Designing a nanobody against an NfeD-like C-terminal domain

The target is an NfeD-like C-terminal domain-containing protein from Oscillatoriales.

Target sequence: MPQAIEFLGESGMFFSNDKPELFSEAIEGVVEETISSLQPGRVRCFGSYWPAQLYKVECQVTLIPEQTVCIVGRVGITLLVMPR

Starting nanobody, numbered sequentially along the chain: QVQLQESGGGLVQAGGSLRLSCAASGTISSNSSMGWYRQAPGKERELVASILIFDITNYADSVKGRFTISRDNAKNTVYLQMNSLKPEDTAVYYCAVNVRHGGSFSDYSLYWGQGTQVTVSS

The predicted pose of the binder on its target:
């Protein structure tokens, strides 16, 4: 089974699909560009950068650069993240 | 430029319901993120609910289970269904849209509506 990290590196040109794909285990990432309530940002994972947005966060959250986050899934090339 | 117009606010008794609408002028991408914020007097503006790309939704703890955000991309409109309203939900509610410019992942502009008053009487 492709690892989420390797697969995401290969899938950078895919059109988005309609539903998120959740990972069985969260992957750790590091914020590269701020992620906030309505603003997608970027996370760094194994030397690659990915667009990222909040997933099922029940309070207002801002994730700032160098903060560690949980990558819990993806939709298209966008990673779904939660605070650690 | 995008302009946002909120509607549906008003005075309602505790336990009641309201449905807010926010129509965006012009065409915005289905990849835009939209949300509702509120601000009570003397308090900071806070996120109530957001609907992100691919319809991923998020809610403040205080409204979870009572409020539902949705959108109609064909109409460039976002909705907030507010049920079981409480006096502490009294606030000016603002629509916000984060509009993507071009193909860049980080090239967004955040637009705000002028707000609509929701008043919940006991």
């Amino acid at each position: 089974m492709p690892q989420a990290i390797e697969f995401l590196g290969e899938s950078g040109m895919f059109f988005s699909n309609d539903k998120p794909e959740l990972f069985s285990e969260a992957i750790e990432g590091v914020v590269e560009e701020t992620i906030s309530s309505l603003q997608p940002g970027r996370v760094r994972c194994f030397g690659s950068y990915w667009p990222a947005q909040l997933y099922k966060v029940e309070c207002q959250v801002t994730l700032i650069p160098e903060q560690t986050v949980c990558i819990v899934g993806r939709v298209g090339i966008t990673l779904l993240v939660m605070p650690r | 430029q995008v302009q946002l117009q909120e509607s549906g606010g008003g005075l309602v008794q505790a336990g009641g319901s309201l449905r807010l609408s926010c129509a965006a002028s012009g065409t915005i991408s289905s990849n835009s993120s939209m949300g509702w914020y509120r601000q009570a007097p003397g308090k900071e503006r806070e996120l109530v609910a957001s609907i992100l790309i691919f319809d991923i939704t998020n809610y403040a703890d205080s409204v979870k289970g009572r409020f539902t955000i949705s959108r109609d991309n064909a109409k460039n409109t976002v909705y907030l269904q507010m049920n079981s309203l409480k006096p502490e939900d009294t606030a000016v509610y603002y629509c916000a849209v984060n509009v993507r410019h071009g193909g860049s992942f980080s090239d967004y502009s955040l637009y705000w509506g002028q707000g609509t008053q929701v008043t919940v009487s006991s």

All structures and binding effects described here are computed, and none has been measured.

1. The first mutant changes the nanobody's Ser33 to Asp in CDR1, and the modelled interface deteriorates. Ser33 rests against Leu38, in a loop of the target, whereas the mutant has no reliable predicted pose. A charged carboxylate is costly to strip of water, which probably makes it a poor neighbour for leucine. The starting design remains the baseline.

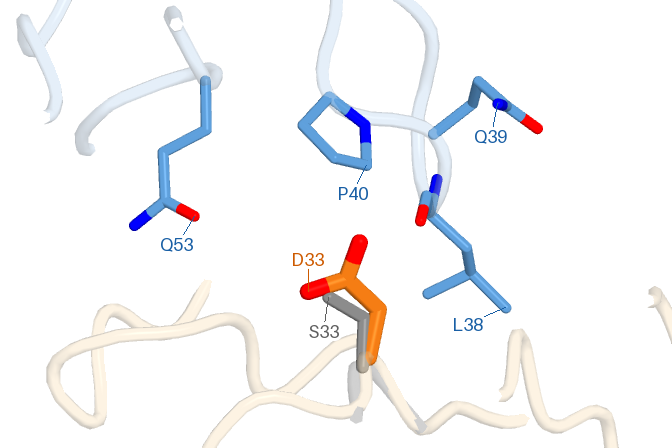
Ser33 to Asp, laid onto the earlier design's pose near Leu38, Gln39, Pro40 and Gln53, with the old side chain gray, the new one orange and the target's residues blue. The close-ups each come from a single predicted structure, whose polar contacts are dashed; the text follows the consensus of the predictions, so the two can differ.

2. Changing Leu52 to Thr in CDR2 also makes the modelled interface deteriorate. The leucine bridges the target's Leu38 and the strand residues Gln53 and Leu54. With threonine, the nanobody cannot be placed with confidence. Threonine is shorter, more polar and branched close to the backbone, so it may be unable to fill the same space. Leu52 stays.

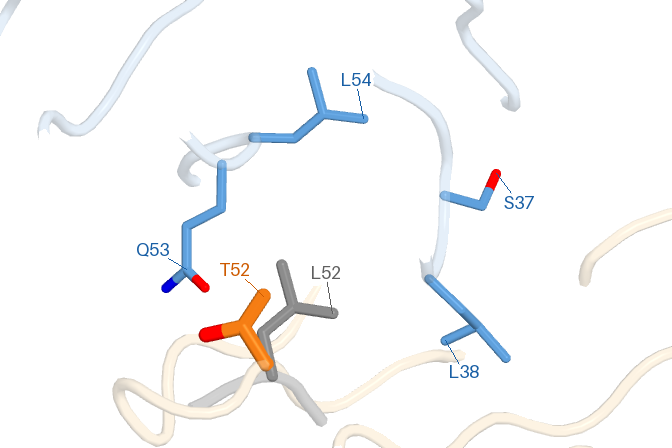
Leu52 to Thr, overlaid on the earlier design's pose, with the target's Ser37, Leu38, Gln53 and Leu54.

3. With Ile56 to Thr, further along CDR2, the modelled interface deteriorates again. Ile56 lies against the rings of the target's Pro20 and Tyr55, and the mutant's pose is uncertain. Threonine keeps the branched shape but loses carbon and adds a hydroxyl, suggesting that this patch prefers a hydrophobic partner. The baseline is unchanged.

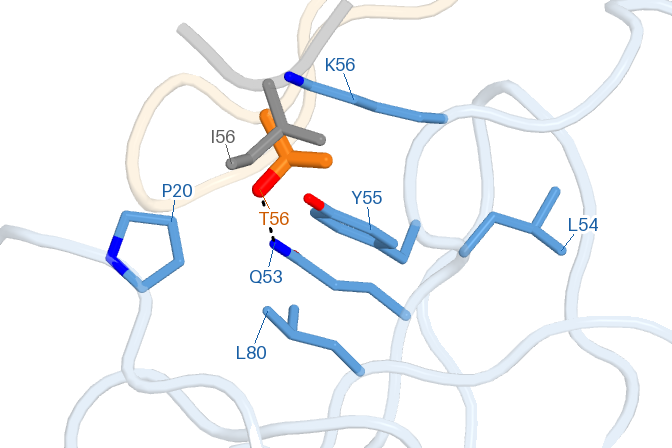
Ile56 to Thr, shown with target residues including Pro20, Leu54 and Tyr55.

4. This mutant combines Ile56 to Gln in CDR2 with Phe105 to Leu and Tyr108 to Pro in CDR3. The modelled interface deteriorates sharply. In the baseline, Ile56 meets the target's Pro20 and Tyr55, Phe105 meets Pro51 and Ile77, and Tyr108 meets Pro40. No dependable pose remains. A polar residue at 56 may again be unwelcome, and proline restricts the backbone, but the effects cannot be separated. All three replacements are dropped.

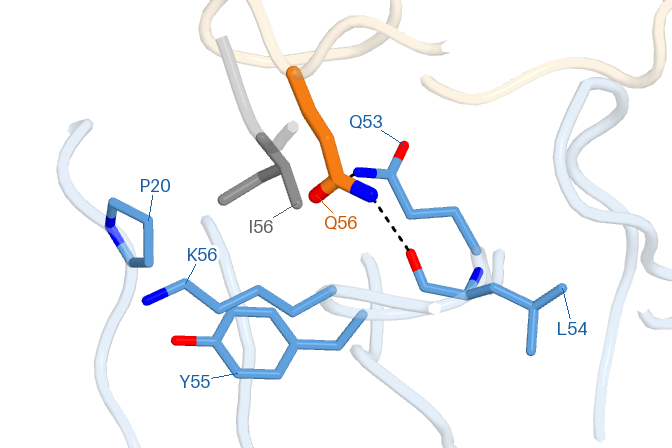
Ile56 to Gln, with the target's Pro20 and the stretch from Gln53 to Lys56.

5. Next come Phe54 to Tyr in CDR2 and Phe105 to Gly in CDR3, and the modelled interface improves. Tyr54 keeps the phenylalanine's contact with the target's Val75 and also reaches Asp18, where its more polar ring may be a better match. Gly105 gives up the packing on Pro51 and Ile77, while the nanobody's Tyr108 gains contact with the target's Gln39. Either replacement could be responsible, and both enter the new baseline.

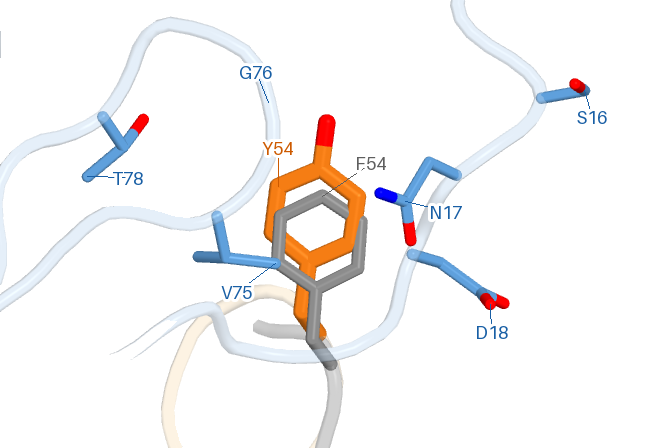
Phe54 to Tyr, with target residues including Asp18, Val75, Gly76 and Thr78.

6. Replacing Asn98 with Ser in CDR3 leaves the modelled interface essentially unchanged. Each side chain packs against the target's Leu38 and forms a hydrogen bond to its backbone. The smaller polar residue appears to do the same job without adding anything, so the baseline keeps Asn98.

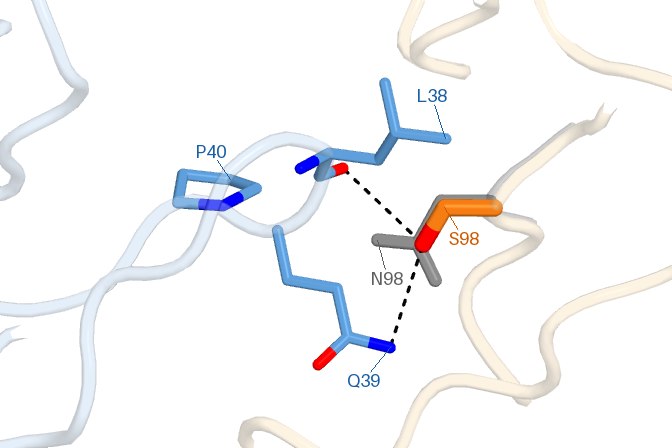
Asn98 to Ser, beside the target's Leu38, Gln39 and Pro40.

7. Gly35 to Val in CDR1 is combined with Ala96 to Val and Tyr108 to Phe in CDR3, and the modelled interface deteriorates badly. Gly35 and Ala96 only graze the target's Leu38, while Tyr108 lies on Gln39 and Pro40. The mutant has no trustworthy pose. The valines may crowd the space that Leu38 occupies, although the loss of the tyrosine hydroxyl could also matter. None is kept.

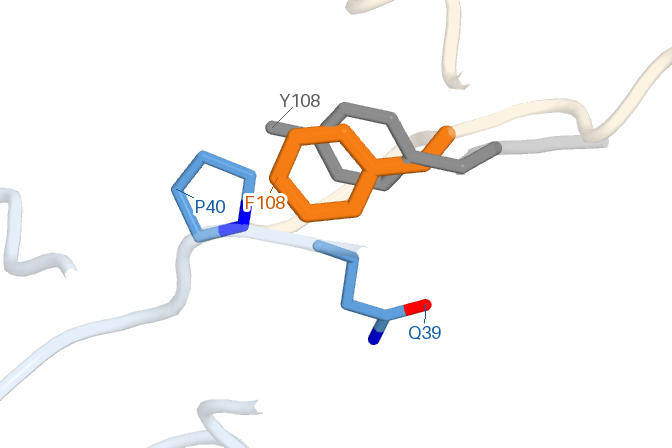
Tyr108 to Phe, next to the target's Gln39 and Pro40.

8. Pairing Gly35 to Tyr in CDR1 with Tyr54 to Phe in CDR2 brings another large deterioration in the modelled interface. Gly35 sits at the edge of contact with the target's Leu38, Tyr54 packs against Asp18 and Val75, and the mutant cannot be positioned reliably. Phenylalanine at 54 was compatible with the starting pose, so suspicion falls on the bulky ring at 35, though this pair does not isolate it. The baseline stands.

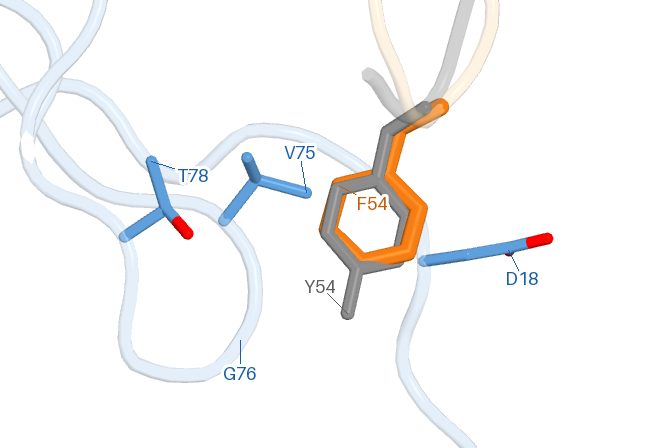
Tyr54 to Phe, laid onto the earlier design's pose, with the target's Asp18, Val75, Gly76 and Thr78.

9. The modelled interface improves with Ser50 to Thr in CDR2. Serine only brushes the target's Ser37 and Leu38, whereas threonine packs against Leu38. The added methyl group probably fills a small gap beside the leucine while leaving the hydroxyl available. Thr50 joins the baseline.

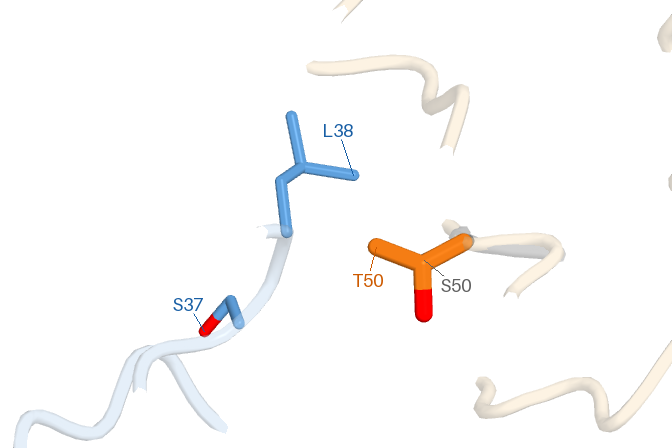
Ser50 to Thr, beside the target's Ser37 and Leu38.

10. When Leu52 in CDR2 becomes Ile, the modelled interface deteriorates severely. Leu52 fits against the target's Leu38 and Gln53, but its isomer yields no convincing pose. Size and hydrophobicity are nearly identical, which points to shape. Like the threonine tried earlier, isoleucine branches right next to the backbone, and this site seems to tolerate that poorly. Leucine is retained.

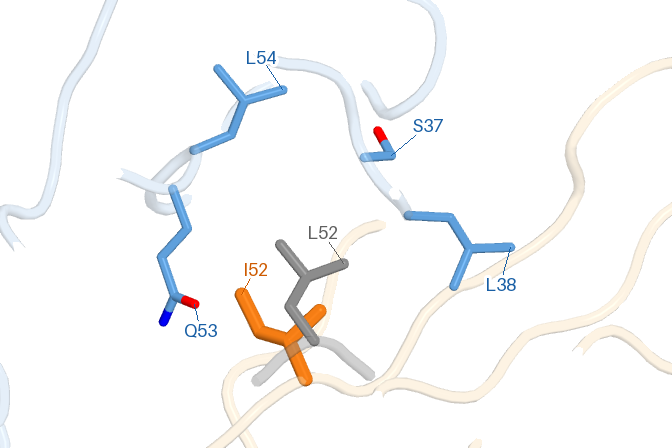
Leu52 to Ile, with the target's Ser37, Leu38, Gln53 and Leu54.

11. Asn58 to Ser, in CDR2, makes the modelled interface deteriorate steeply. Asparagine forms hydrogen bonds to the backbone of the target's Lys56 and Val57. Serine bonds to and packs against Lys56 but loses Val57 here. An amide reaches further than a hydroxyl and offers separate donor and acceptor groups, which may suit this exposed loop backbone better. Asn58 stays.

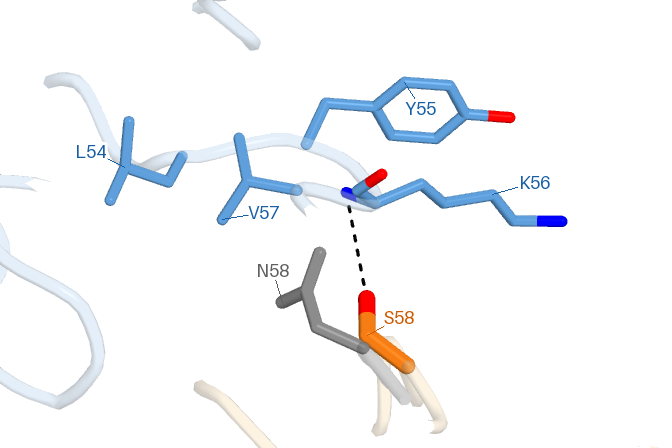
Asn58 to Ser, alongside the target's Leu54, Tyr55, Lys56 and Val57.

12. This mutant combines Ile53 to Thr with Asn58 to Ser, both in CDR2. The modelled interface deteriorates, though less than with Ser58 alone. Thr53 keeps the backbone hydrogen bond to the target's Gln53 and adds one through its hydroxyl, which may soften the loss. Ser58 now bonds to the backbone of Lys56 and Val57, while the nanobody's Asp61 stops packing on the target's Glu58. The missing Val57 bond therefore cannot fully explain serine's cost. Neither replacement is carried forward.

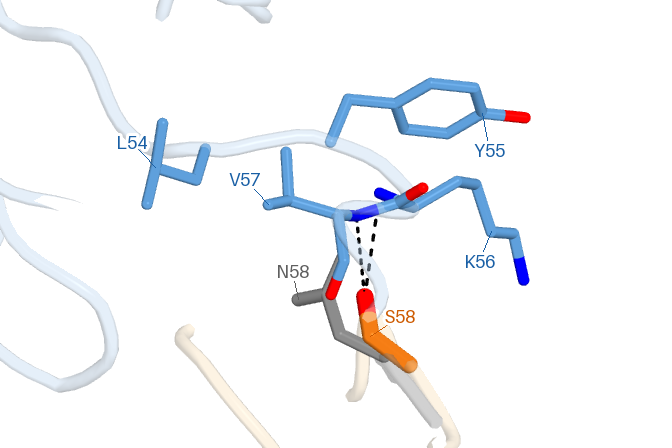
Asn58 to Ser in the double mutant, with the target's Leu54 through Val57.

13. Asn98 to Ser is tried again in CDR3, now with Thr50 in the baseline, and the modelled interface holds about steady. Serine once more reproduces asparagine's packing on the target's Leu38 and its hydrogen bond to that residue's backbone. The two small polar side chains look interchangeable here, and Asn98 remains.

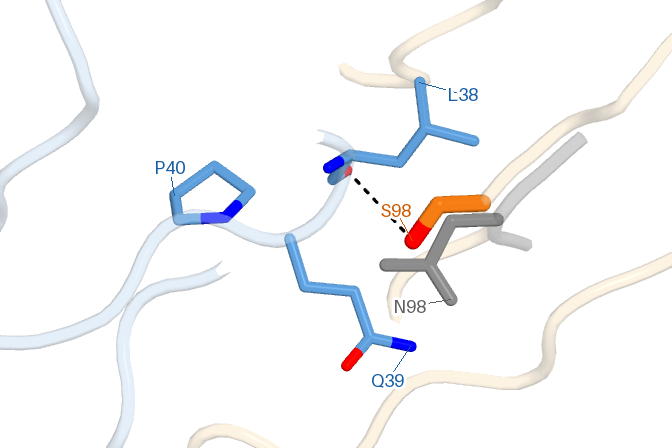
Asn98 to Ser in the Thr50 background, near the target's Leu38, Gln39 and Pro40.

14. Ile53 to Thr in CDR2 comes together with Asn98 to Ser and Tyr108 to Lys in CDR3, and the modelled interface improves. Thr53 adds a side-chain hydrogen bond to the target's Gln53. Ser98 still packs on Leu38 but shifts its hydrogen bond to Gln39, which it also touches. Where Tyr108 lay on Gln39 and Pro40, Lys108 forms a salt bridge with the target's Glu33 and bonds to the Pro40 backbone. Elsewhere on the nanobody, Asn58 gains a bond to the target's Leu54 backbone, and Leu110 meets Leu38 as Tyr37 loses it. The new polar pairings plausibly help, but no single replacement can take the credit. All three enter the baseline.

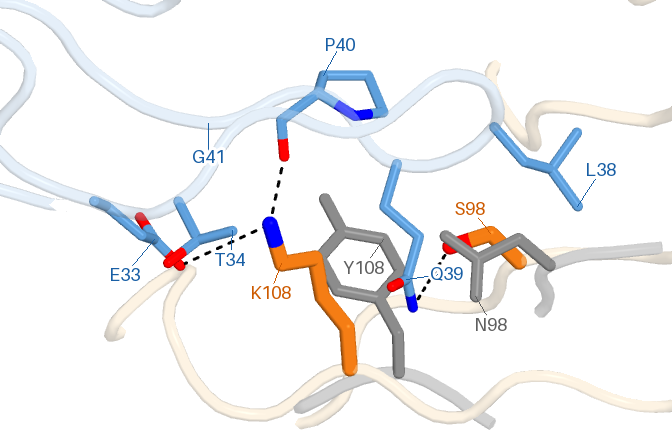
Tyr108 to Lys and Asn98 to Ser, with target residues including Glu33, Leu38, Gln39 and Pro40.

15. With Leu110 to Ile in CDR3, the modelled interface improves. Leucine packs against the target's Leu38, and isoleucine extends that contact to Gln39. The nanobody's Arg100 also gains a salt bridge to the target's Glu33, perhaps because the new shape lets CDR3 settle differently. The same swap that was costly at 52 is helpful here, and Ile110 becomes part of the baseline.

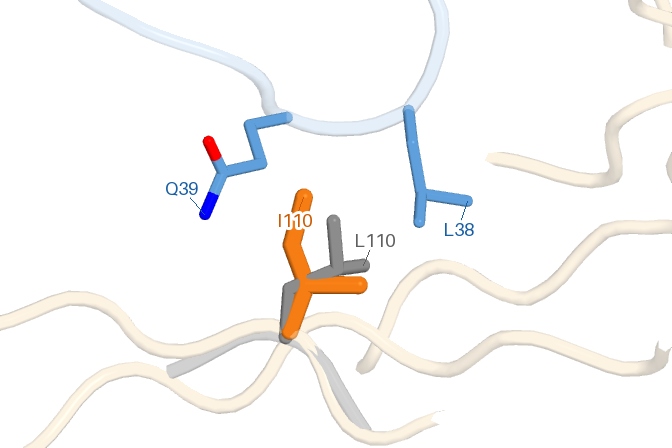
Leu110 to Ile, beside the target's Leu38 and Gln39.

16. Leu52 to Met and Tyr54 to Gly in CDR2, together with Ser98 to Gly in CDR3, make the modelled interface deteriorate greatly. Met52 keeps the target's Gln53 but trades Leu38 for Ser37. Gly54 loses the ring's packing on Val75 and Gly76, and Gly98 loses the hydrogen bond to Gln39 and most contact with that loop. The nanobody's Thr53 and Asn58 also shed hydrogen bonds. Some new packing appears nearby, apparently too little to compensate. The cost cannot be assigned to one replacement, and all are discarded.

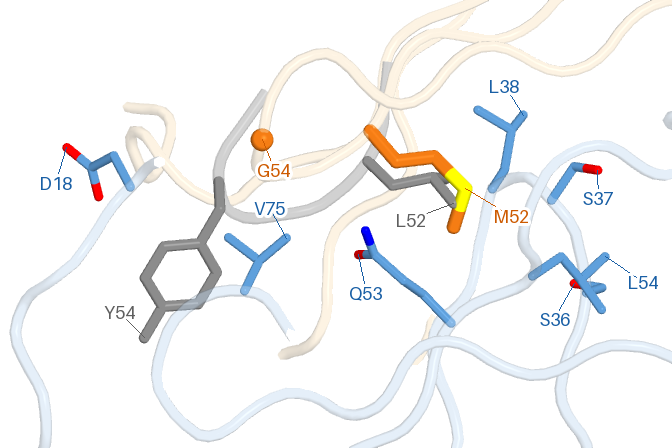
Leu52 to Met and Tyr54 to Gly, with target residues including Asp18, Ser37, Leu38, Gln53 and Val75.

17. A large deterioration in the modelled interface follows Ser98 to Ile in CDR3. Isoleucine still packs on the target's Leu38 and Gln39, but its side chain cannot form serine's hydrogen bond to Gln39. The nanobody's Arg100 and Lys108 lose their salt bridges to Glu33, and Lys108 also loses a bond to the target's Thr34 backbone. Although the nanobody's Ser33 gains a bond to the Leu38 backbone, the bulky nonpolar residue seems to unsettle CDR3's polar network. Ser98 stays.

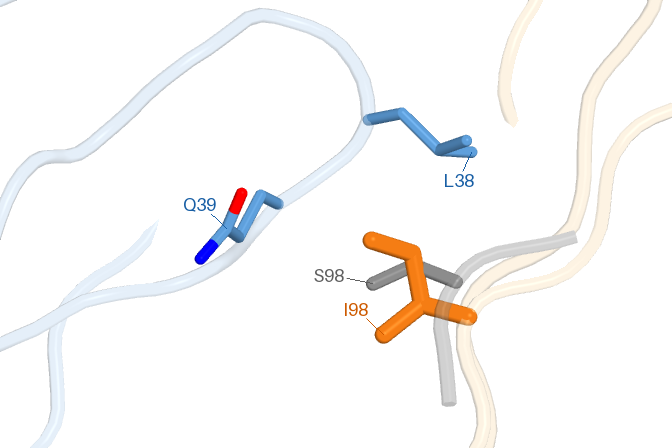
Ser98 to Ile, against the target's Leu38 and Gln39.

18. Changing Gly35 to Pro in CDR1 makes the modelled interface deteriorate drastically. Glycine makes only glancing contact with the target's Leu38, and proline leaves no credible pose. Its ring adds bulk and removes a backbone NH, so it may crowd Leu38 or distort the nanobody itself. Together with the valine and tyrosine mutants, this suggests little room for a side chain. Gly35 is kept.

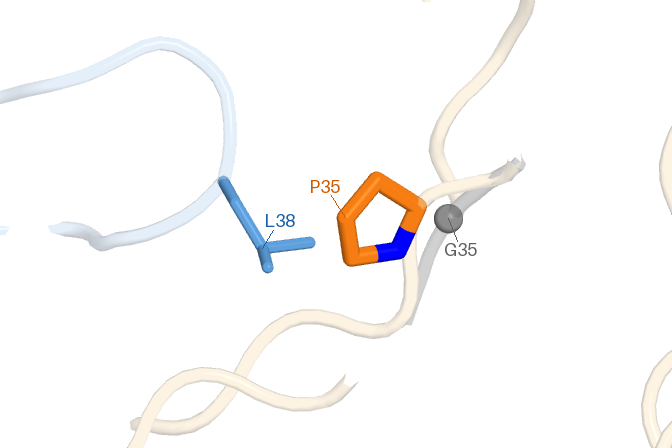
Gly35 to Pro, overlaid on the earlier design's pose, near the target's Leu38.

The best design overall is mutant 15, which carries Ser50 to Thr, Ile53 to Thr, Phe54 to Tyr, Asn98 to Ser, Phe105 to Gly, Tyr108 to Lys and Leu110 to Ile. Its modelled interface is greatly improved over the start and is predicted with confidence.

Final sequence: QVQLQESGGGLVQAGGSLRLSCAASGTISSNSSMGWYRQAPGKERELVATILTYDITNYADSVKGRFTISRDNAKNTVYLQMNSLKPEDTAVYYCAVSVRHGGSGSDKSIYWGQGTQVTVSS

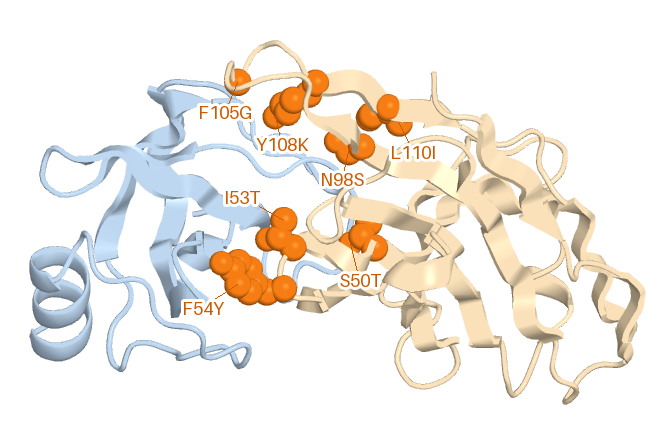
The whole final complex, with the target pale blue, the nanobody pale orange and the side chains that differ from the start as orange spheres.

The predictions favor a close fit around the target's Leu38, supplied by the nanobody's Ser33, Thr50, Leu52, Ser98 and Ile110. Small adjustments, such as threonine at 50 and isoleucine at 110, suit this site. Position 98 does best with a small polar side chain that can hydrogen bond to the Leu38 and Gln39 loop. Nearby, the favored design sets positive Arg100 and Lys108 against the target's Glu33.

In CDR2, the predictions favor hydrophobic Ile56 against the target's Pro20 and Tyr55, an aromatic ring at 54 on Val75, threonine at 53 bonding to Gln53, and the Asn58 amide along the backbone of Leu54, Lys56 and Val57. The framework also takes part, though it was never varied: Leu47 packs on the target's Ser37 and Gln60, Asp61 pairs backbone to backbone with Glu58, and Lys64 forms a salt bridge to that glutamate.

On the nanobody, the predictions argue against aspartate at 33, anything larger than glycine at 35, threonine or isoleucine at 52, polar residues at 56, serine at 58 and a bulky hydrophobic side chain at 98.